Side-chain swaps in a minibinder for a cupredoxin domain-containing protein

The target is a cupredoxin domain-containing protein from Roseobacteraceae.

Target sequence: MRKLTDTINRRVFGALLGAKLGVLATGASAYTRSLNQRSQAHTVTIKRFRFVPEHLEIKVGDIVEWVNEDNAPHTATEDNVVWDTGNLEKSEWAQIEFKEAATYNYICAYHPHMKGTLTVLA

Starting binder sequence: GFKVERKKPDYTEEEKEFQELWREMHKRMKEKIKKMSSEEDAKKLKEKYNRIFKRLNDNEDPEEVKKEMKKHIKKLKQ

Computed backbone of the complex, before any changes:
């Protein structure tokens, strides 16, 4: 069964974005909170034994998706294993939300010469 | 706390066989490296298999790749 709250939230959000400037004090605050609550999604493609892009900058609250385009299996595993996508077969993906400012170095656990960096800005 | 959300496509039986061969080959390489007493020999084996993995990944003939994977798995079990 579909969740009605997802459909209603999308329609209400669209209506708020279209709202007139005449509700500036309350409407501007609602728009600002709504926009600040939106996370952006970023894609790191795993291809030819490389993370693309190798170096990625995102903001706190953003989501990173790793998608494996190689035939070989891969992971994205942070150097201290504070996060790990786990095994990604061809065409499989994993998403992780990053809620704190930090810089991470990561590798593929199968092929440790494959390296990437992720910088999460405040 | 990190939450990981995952999704995979529906794979054909042939694709699943391919994935199993890749996993088996990596598993056997890691087991053989763990049994090596020499760091230099372990490094050489890692470098050898990294080159093999890249070559197999780039090969567009799946039947040739499966045949070569099975050959390497057998060698690594010895």
């Amino acid at each position: 069964m579909r969740k009605l709250t997802d459909t209603i939230n999308r329609r209400v959000f669209g209506a708020l974005l279209g709202a007139k400037l005449g509700v500036l004090a309350t409407g501007a605050s609602a728009y600002t909170r709504s926009l600040n609550q939106r996370s952006q999604a970023h894609t790191v493609t795993i291809k030819r034994f490389r993370f693309v892009p190798e170096h990625l900058e995102i903001k706190v609250g953003d989501i990173v998706e790793w998608v494996n385009e190689d035939n070989a299996p891969h992971t994205a595993t942070e150097d201290n294993v504070v996060w790990d996508t786990g095994n990604l077969e061809k065409s499989e993906w994993a998403q992780i939300e990053f809620k704190e400012a930090a810089t991470y170095n990561y590798i593929c656990a199968y092929h440790p010469h494959m390296k990437g960096t992720l910088t999460v800005l405040a | 706390g990190f939450k990981v959300e995952r999704k995979k496509p529906d794979y054909t039986e042939e694709e699943k066989e391919f994935q199993e061969l890749w996993r088996e080959m990596h598993k056997r390489m890691k087991e053989k490296i763990k049994k090596m007493s020499s760091e230099e020999d372990a490094k050489k084996l890692k470098e050898k298999y990294n080159r093999i993995f890249k070559r197999l990944n780039d090969n567009e003939d799946p039947e040739e790749v499966k045949k070569e994977m099975k050959k390497h798995i057998k060698k690594l079990k010895q």

All structures and binding outcomes here are computer predictions, not measurements.

Trial 1. What affinity change is expected from Phe2Gln in the binder? Result: a large decrease. In the parent, the best design so far, Phe2 reaches from a loop to the target's Val82, Trp83, Ile96 and Phe98. The variant cannot be placed reliably on the target, probably because a polar amide is a poor substitute for a ring in this hydrophobic patch.

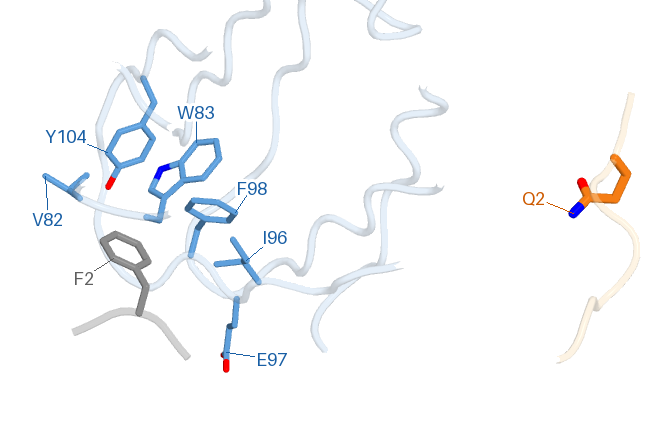
Phe2Gln, overlaid on the parent's pose near Val82, Trp83, Ile96 and Phe98, with the old side chain gray, the new one orange and target residues blue. Dashes in these pictures mark polar contacts in a single prediction; the discussion ignores those that don't recur across predictions.

Trial 2. Is Glu5Leu tolerated without loss of affinity? Result: no, predicted affinity falls sharply. Position 5 lies in the binder's strand, and both residues form a backbone hydrogen bond with the target's Gln95. That unchanged contact does not explain the loss.

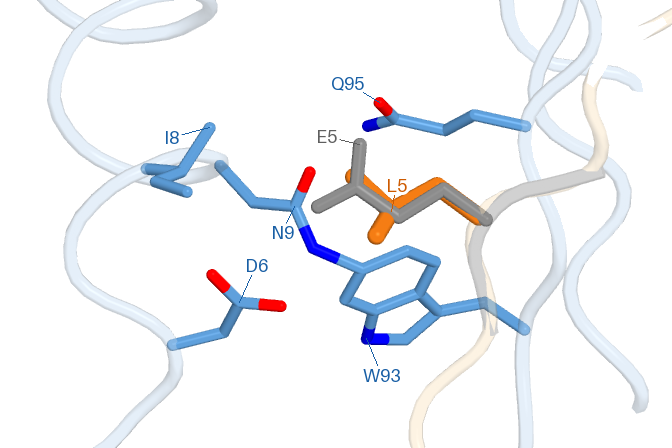
Glu5Leu beside the target's Trp93 and Gln95.

Trial 3. What does Asn57Asp do to the interaction? Result: it loosens the modelled interaction. Asn57, in the binder's second helix, rests on the target's Phe49 and hydrogen-bonds to Asp70, Asn71 and Ala72. Aspartate keeps the bonds to the latter two but trades the Asp70 bond for a close approach of negative charges, a likely source of repulsion.

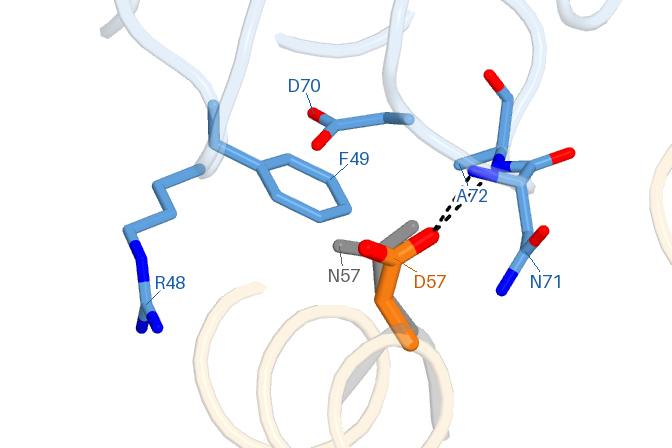
Asn57Asp among the target's Phe49, Asp70, Asn71 and Ala72.

Trial 4. How do Gln19Lys and Asn57Tyr together change binding? Result: they badly erode predicted binding. The parent's Gln19, in the first helix, lies against the target's Glu89, where lysine might seem welcome. No dependable complex emerges, however. Tyrosine may be too bulky for the hydrogen-bonding niche of Asn57, but the swaps cannot be judged separately.

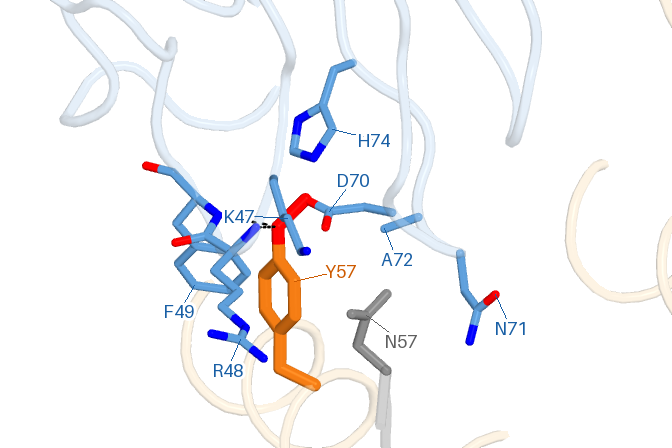
Asn57Tyr near the target's Phe49, Asp70 and Asn71.

Trial 5. What affinity change is expected from Val4Arg with Lys7Ile? Result: a steep drop. The parent's Val4 touches the target's Ile96, while Lys7 pairs its backbone with Trp93 and lies against that residue. The variant's placement is uncertain. A charge beside Ile96 could be costly, as could a shorter side chain against Trp93.

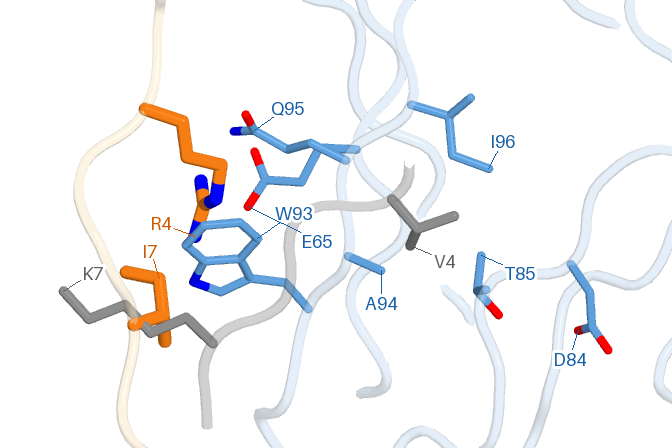
Val4Arg and Lys7Ile, overlaid on the parent's pose near the target's Trp93 and Ile96.

Trial 6. Is Tyr11Asn tolerated? Result: no, much of the predicted affinity is lost. From the loop after the strand, Tyr11 contacts the target's Glu89 and hydrogen-bonds to the backbone of Lys90. The variant finds no convincing position, perhaps because asparagine is too short to do the same job.

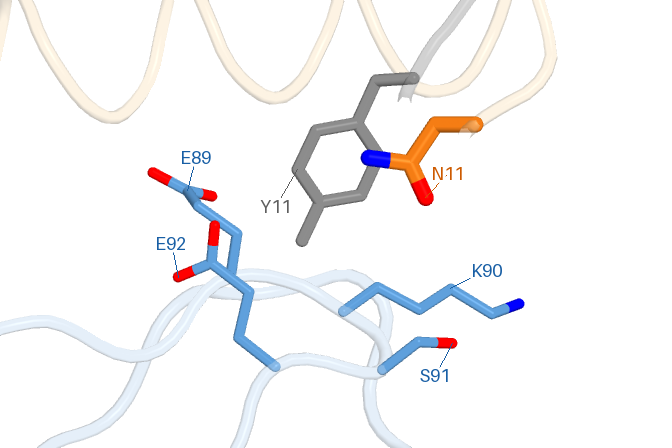
Tyr11Asn by the target's Glu89 and Lys90.

Trial 7. What do Arg6Met and Asn57Tyr do to the interaction? Result: they greatly loosen it in the prediction. The parent's Arg6 hydrogen-bonds to the target backbone at Thr85 and Asn87 and forms a salt bridge with Glu92. Methionine's side chain can do neither. Still, tyrosine again replaces Asn57, so either swap could account for the unresolved binding mode.

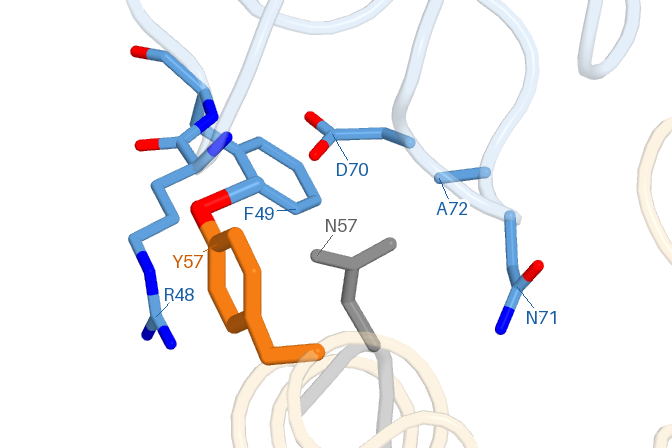
Asn57Tyr facing the target's Phe49, Asp70 and Ala72.

Trial 8. How do Glu5Lys and Pro9Leu change binding? Result: computed binding erodes severely. One swap reverses a charge opposite the target's Gln95, and the other removes a rigid loop residue that touches Ser91. With two changes and no trustworthy structure, the cause stays open.

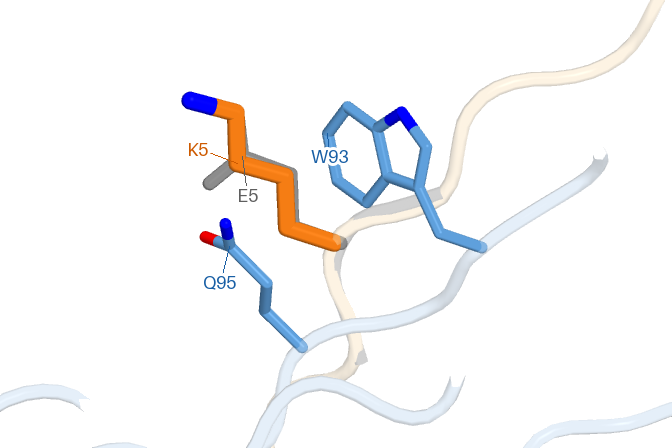
Glu5Lys next to the target's Trp93 and Gln95.

Trial 9. What affinity change is expected from Trp22Ile with Arg23Asn? Result: a large decrease. In the parent's first helix, Trp22 covers the target's Ala72 and Pro73, and Arg23 forms a salt bridge with Glu89. The variant does not dock convincingly. Losing the broad ring, the charge or both could be responsible.

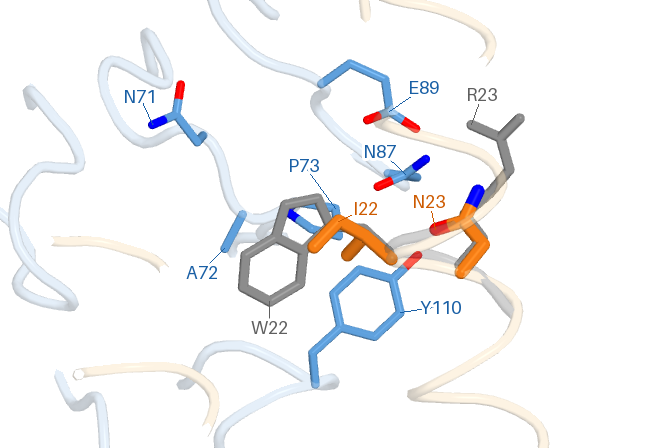
Trp22Ile and Arg23Asn, overlaid on the parent's pose near the target's Ala72, Pro73 and Glu89.

Trial 10. Is Arg23Asn tolerated alone? Result: no, predicted affinity again drops steeply. Even with Trp22 present, the binder has no reliable placement. Short, neutral asparagine cannot form a salt bridge with the target's Glu89, which suggests that this charge pair matters.

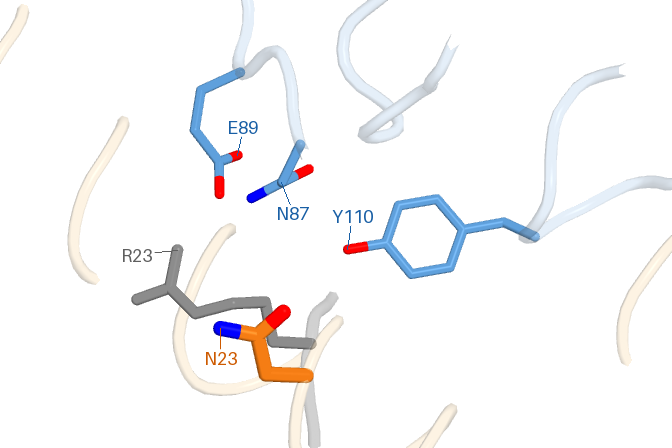
Arg23Asn, overlaid on the parent's pose near the target's Glu89.

Trial 11. What does Pro9Val do to the interaction? Result: it greatly loosens the modelled interaction. Valine is similar in size to the proline that touches the target's Ser91, yet no credible complex forms. Proline may be needed to shape the loop leaving the strand, which would also fit the earlier result with leucine.

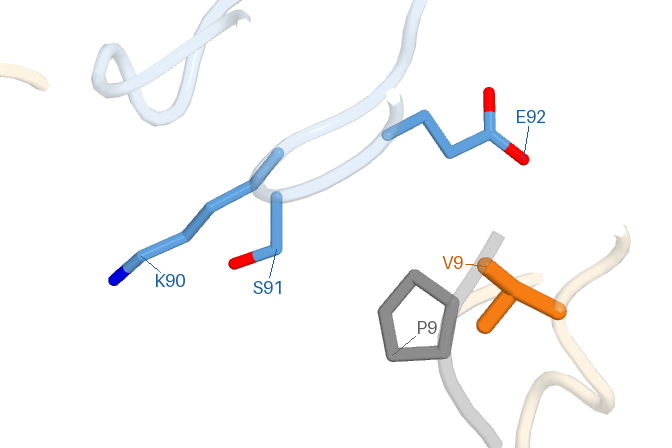
Pro9Val beside the target's Ser91 and Glu92.

Trial 12. How does Glu5Ile change binding? Result: it boosts predicted binding, and this variant becomes the parent. Ile5 keeps the backbone bond to the target's Gln95 and adds contact with Trp93. Elsewhere, the binder's Asp58 gains a salt bridge with the target's Arg48. Since leucine fared badly here, hydrophobicity alone seems insufficient. Isoleucine branches at its beta carbon, which may steady the strand.

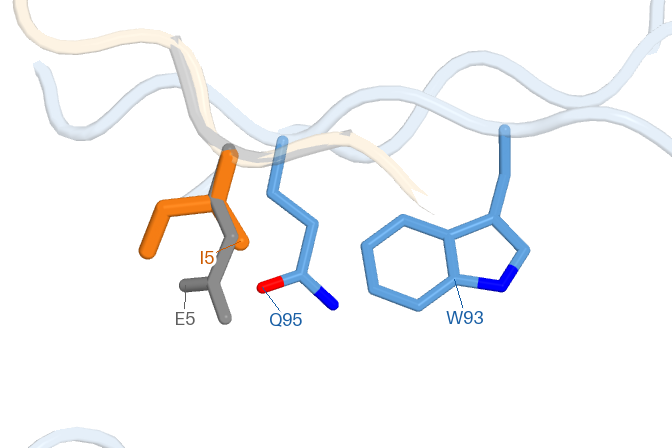
Glu5Ile alongside the target's Trp93 and Gln95.

Trial 13. What affinity change is expected from Arg6Lys with Gln19Asn? Result: an increase, and both swaps join Ile5 in the new parent. Lys6 preserves arginine's bonds to the target's Thr85, Asn87 and Glu92 and adds contact with Ala94. Asn19 touches Glu89, as glutamine did, and also hydrogen-bonds to it. The binder's Val4 now reaches the target's Thr85, and its Trp22 bonds to the backbone of Asn71, while Ile5 leaves Trp93, Pro9 leaves Glu92 and Tyr11 leaves Glu89. The shorter side chains may fit more snugly while keeping their chemistry, but neither can be credited alone.

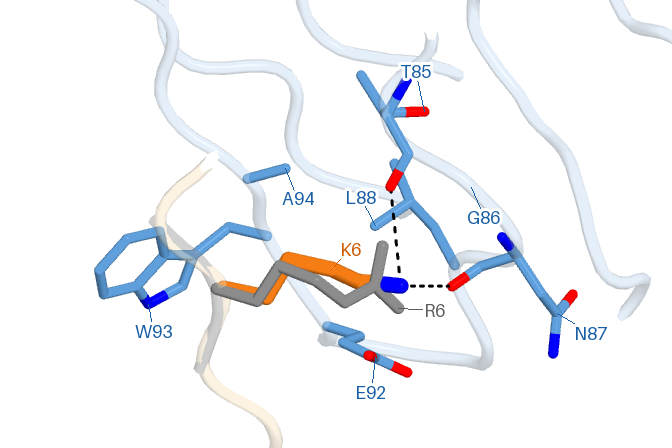
Arg6Lys among the target's Thr85, Asn87, Glu92 and Ala94.

Trial 14. Is Trp22Met tolerated? Result: no, the predicted loss of affinity is large. Methionine still touches the target's Asn71, Ala72 and Pro73, but it lacks the ring NH that can bond to the Asn71 backbone. The binder's Asn19 also loses its hydrogen bond to Glu89. New contacts from the binder's Phe2 to Tyr104 and its Phe18 to Asn71 apparently do not compensate.

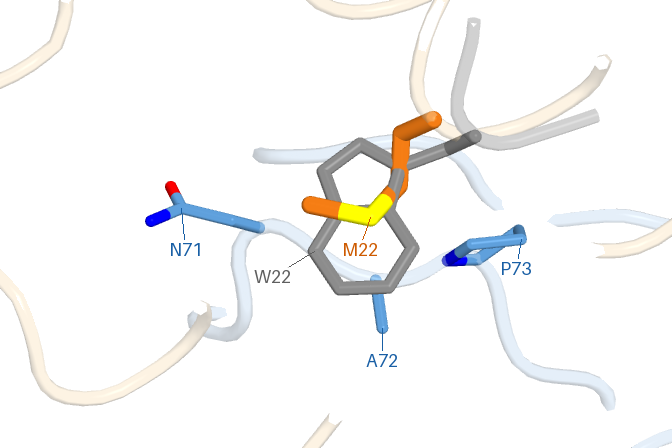
Trp22Met against the target's Asn71, Ala72 and Pro73.

Trial 15. What do Lys7Tyr and Trp22Met do to the interaction? Result: they loosen it severely in the model. Tyr7 keeps lysine's backbone bond and packing with the target's Trp93. Met22 lacks both the Asn71 bond and the Pro73 contact, and the binder's Lys6 and Asn19 lose their bonds to Glu92 and Glu89. Trp22Met was damaging alone, so it is the likelier cause.

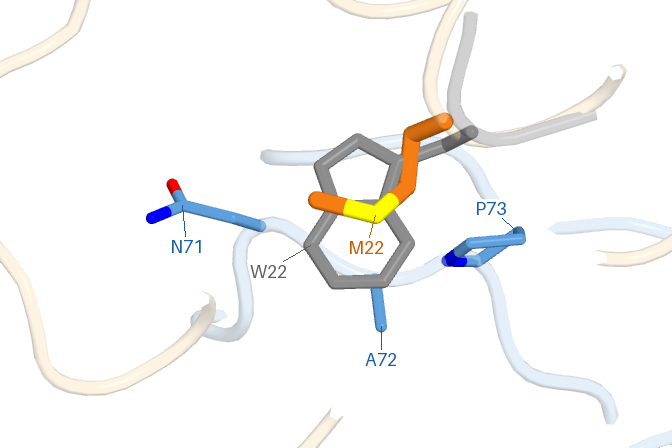
Trp22Met near the target's Asn71, Ala72 and Pro73.

Trial 16. How do Lys7Tyr and Asp58Glu change binding? Result: they leave predicted binding about as it is, and the parent stays. Tyr7 again preserves the contacts with the target's Trp93. In the second helix, Asp58 only grazes the target's Arg48 in this parent, whereas the longer Glu58 forms a salt bridge with it. The target's Glu92 loses its salt bridge to the binder's Lys6 but gains contacts with Pro9 and Tyr11, so gains and losses may cancel.

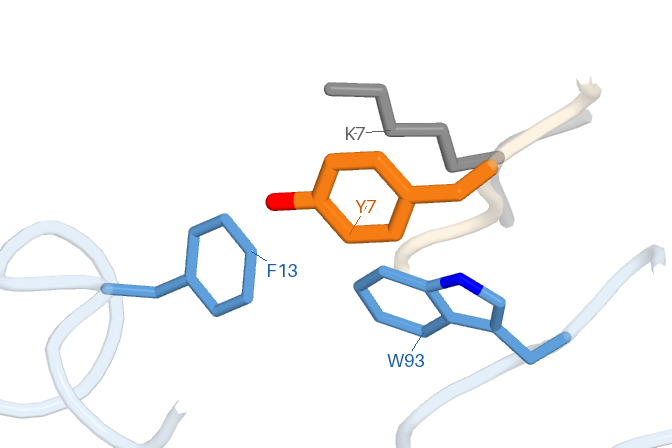
Lys7Tyr between the target's Phe13 and Trp93.

The best design overall is that of trial 13, carrying Glu5Ile, Arg6Lys and Gln19Asn. Its interface is modelled with confidence, and it is predicted to bind far better than the starting design.

Final binder sequence: GFKVIKKKPDYTEEEKEFNELWREMHKRMKEKIKKMSSEEDAKKLKEKYNRIFKRLNDNEDPEEVKKEMKKHIKKLKQ

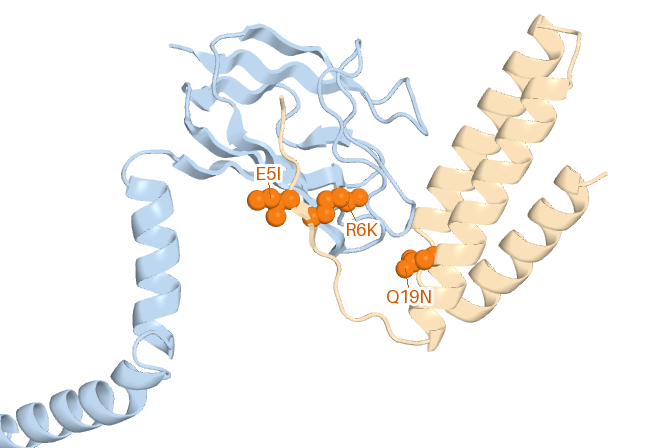
The final complex, with the target pale blue, the binder pale orange and the side chains changed from the start as orange spheres.

What does this target want from a binder? Along the target's strand at Trp93 and Gln95, the predictions favor backbone pairing with binder positions 7 and 5, with isoleucine at 5 and apparently either lysine or tyrosine at 7. They favor phenylalanine at 2 for the hydrophobic patch, a positive hydrogen-bond donor at 6 for the target's Thr85, Asn87 and Glu92, and proline at 9 and tyrosine at 11 in the following loop.

In the helices, they favor arginine at 23 and, less certainly, asparagine at 19 for the target's Glu89, tryptophan at 22 over Asn71 to Pro73, and a neutral amide at 57 beside Asp70. The binder's His26, against the target's Pro73, Tyr110 and His111, and its Phe53 and Lys54, against Phe49, also form part of the interface but are untested.

The predictions argue against a polar residue at binder position 2, leucine at 5, replacing Pro9, shrinking Tyr11 or Trp22, removing the charge at 23, and placing an acid next to the target's Asp70.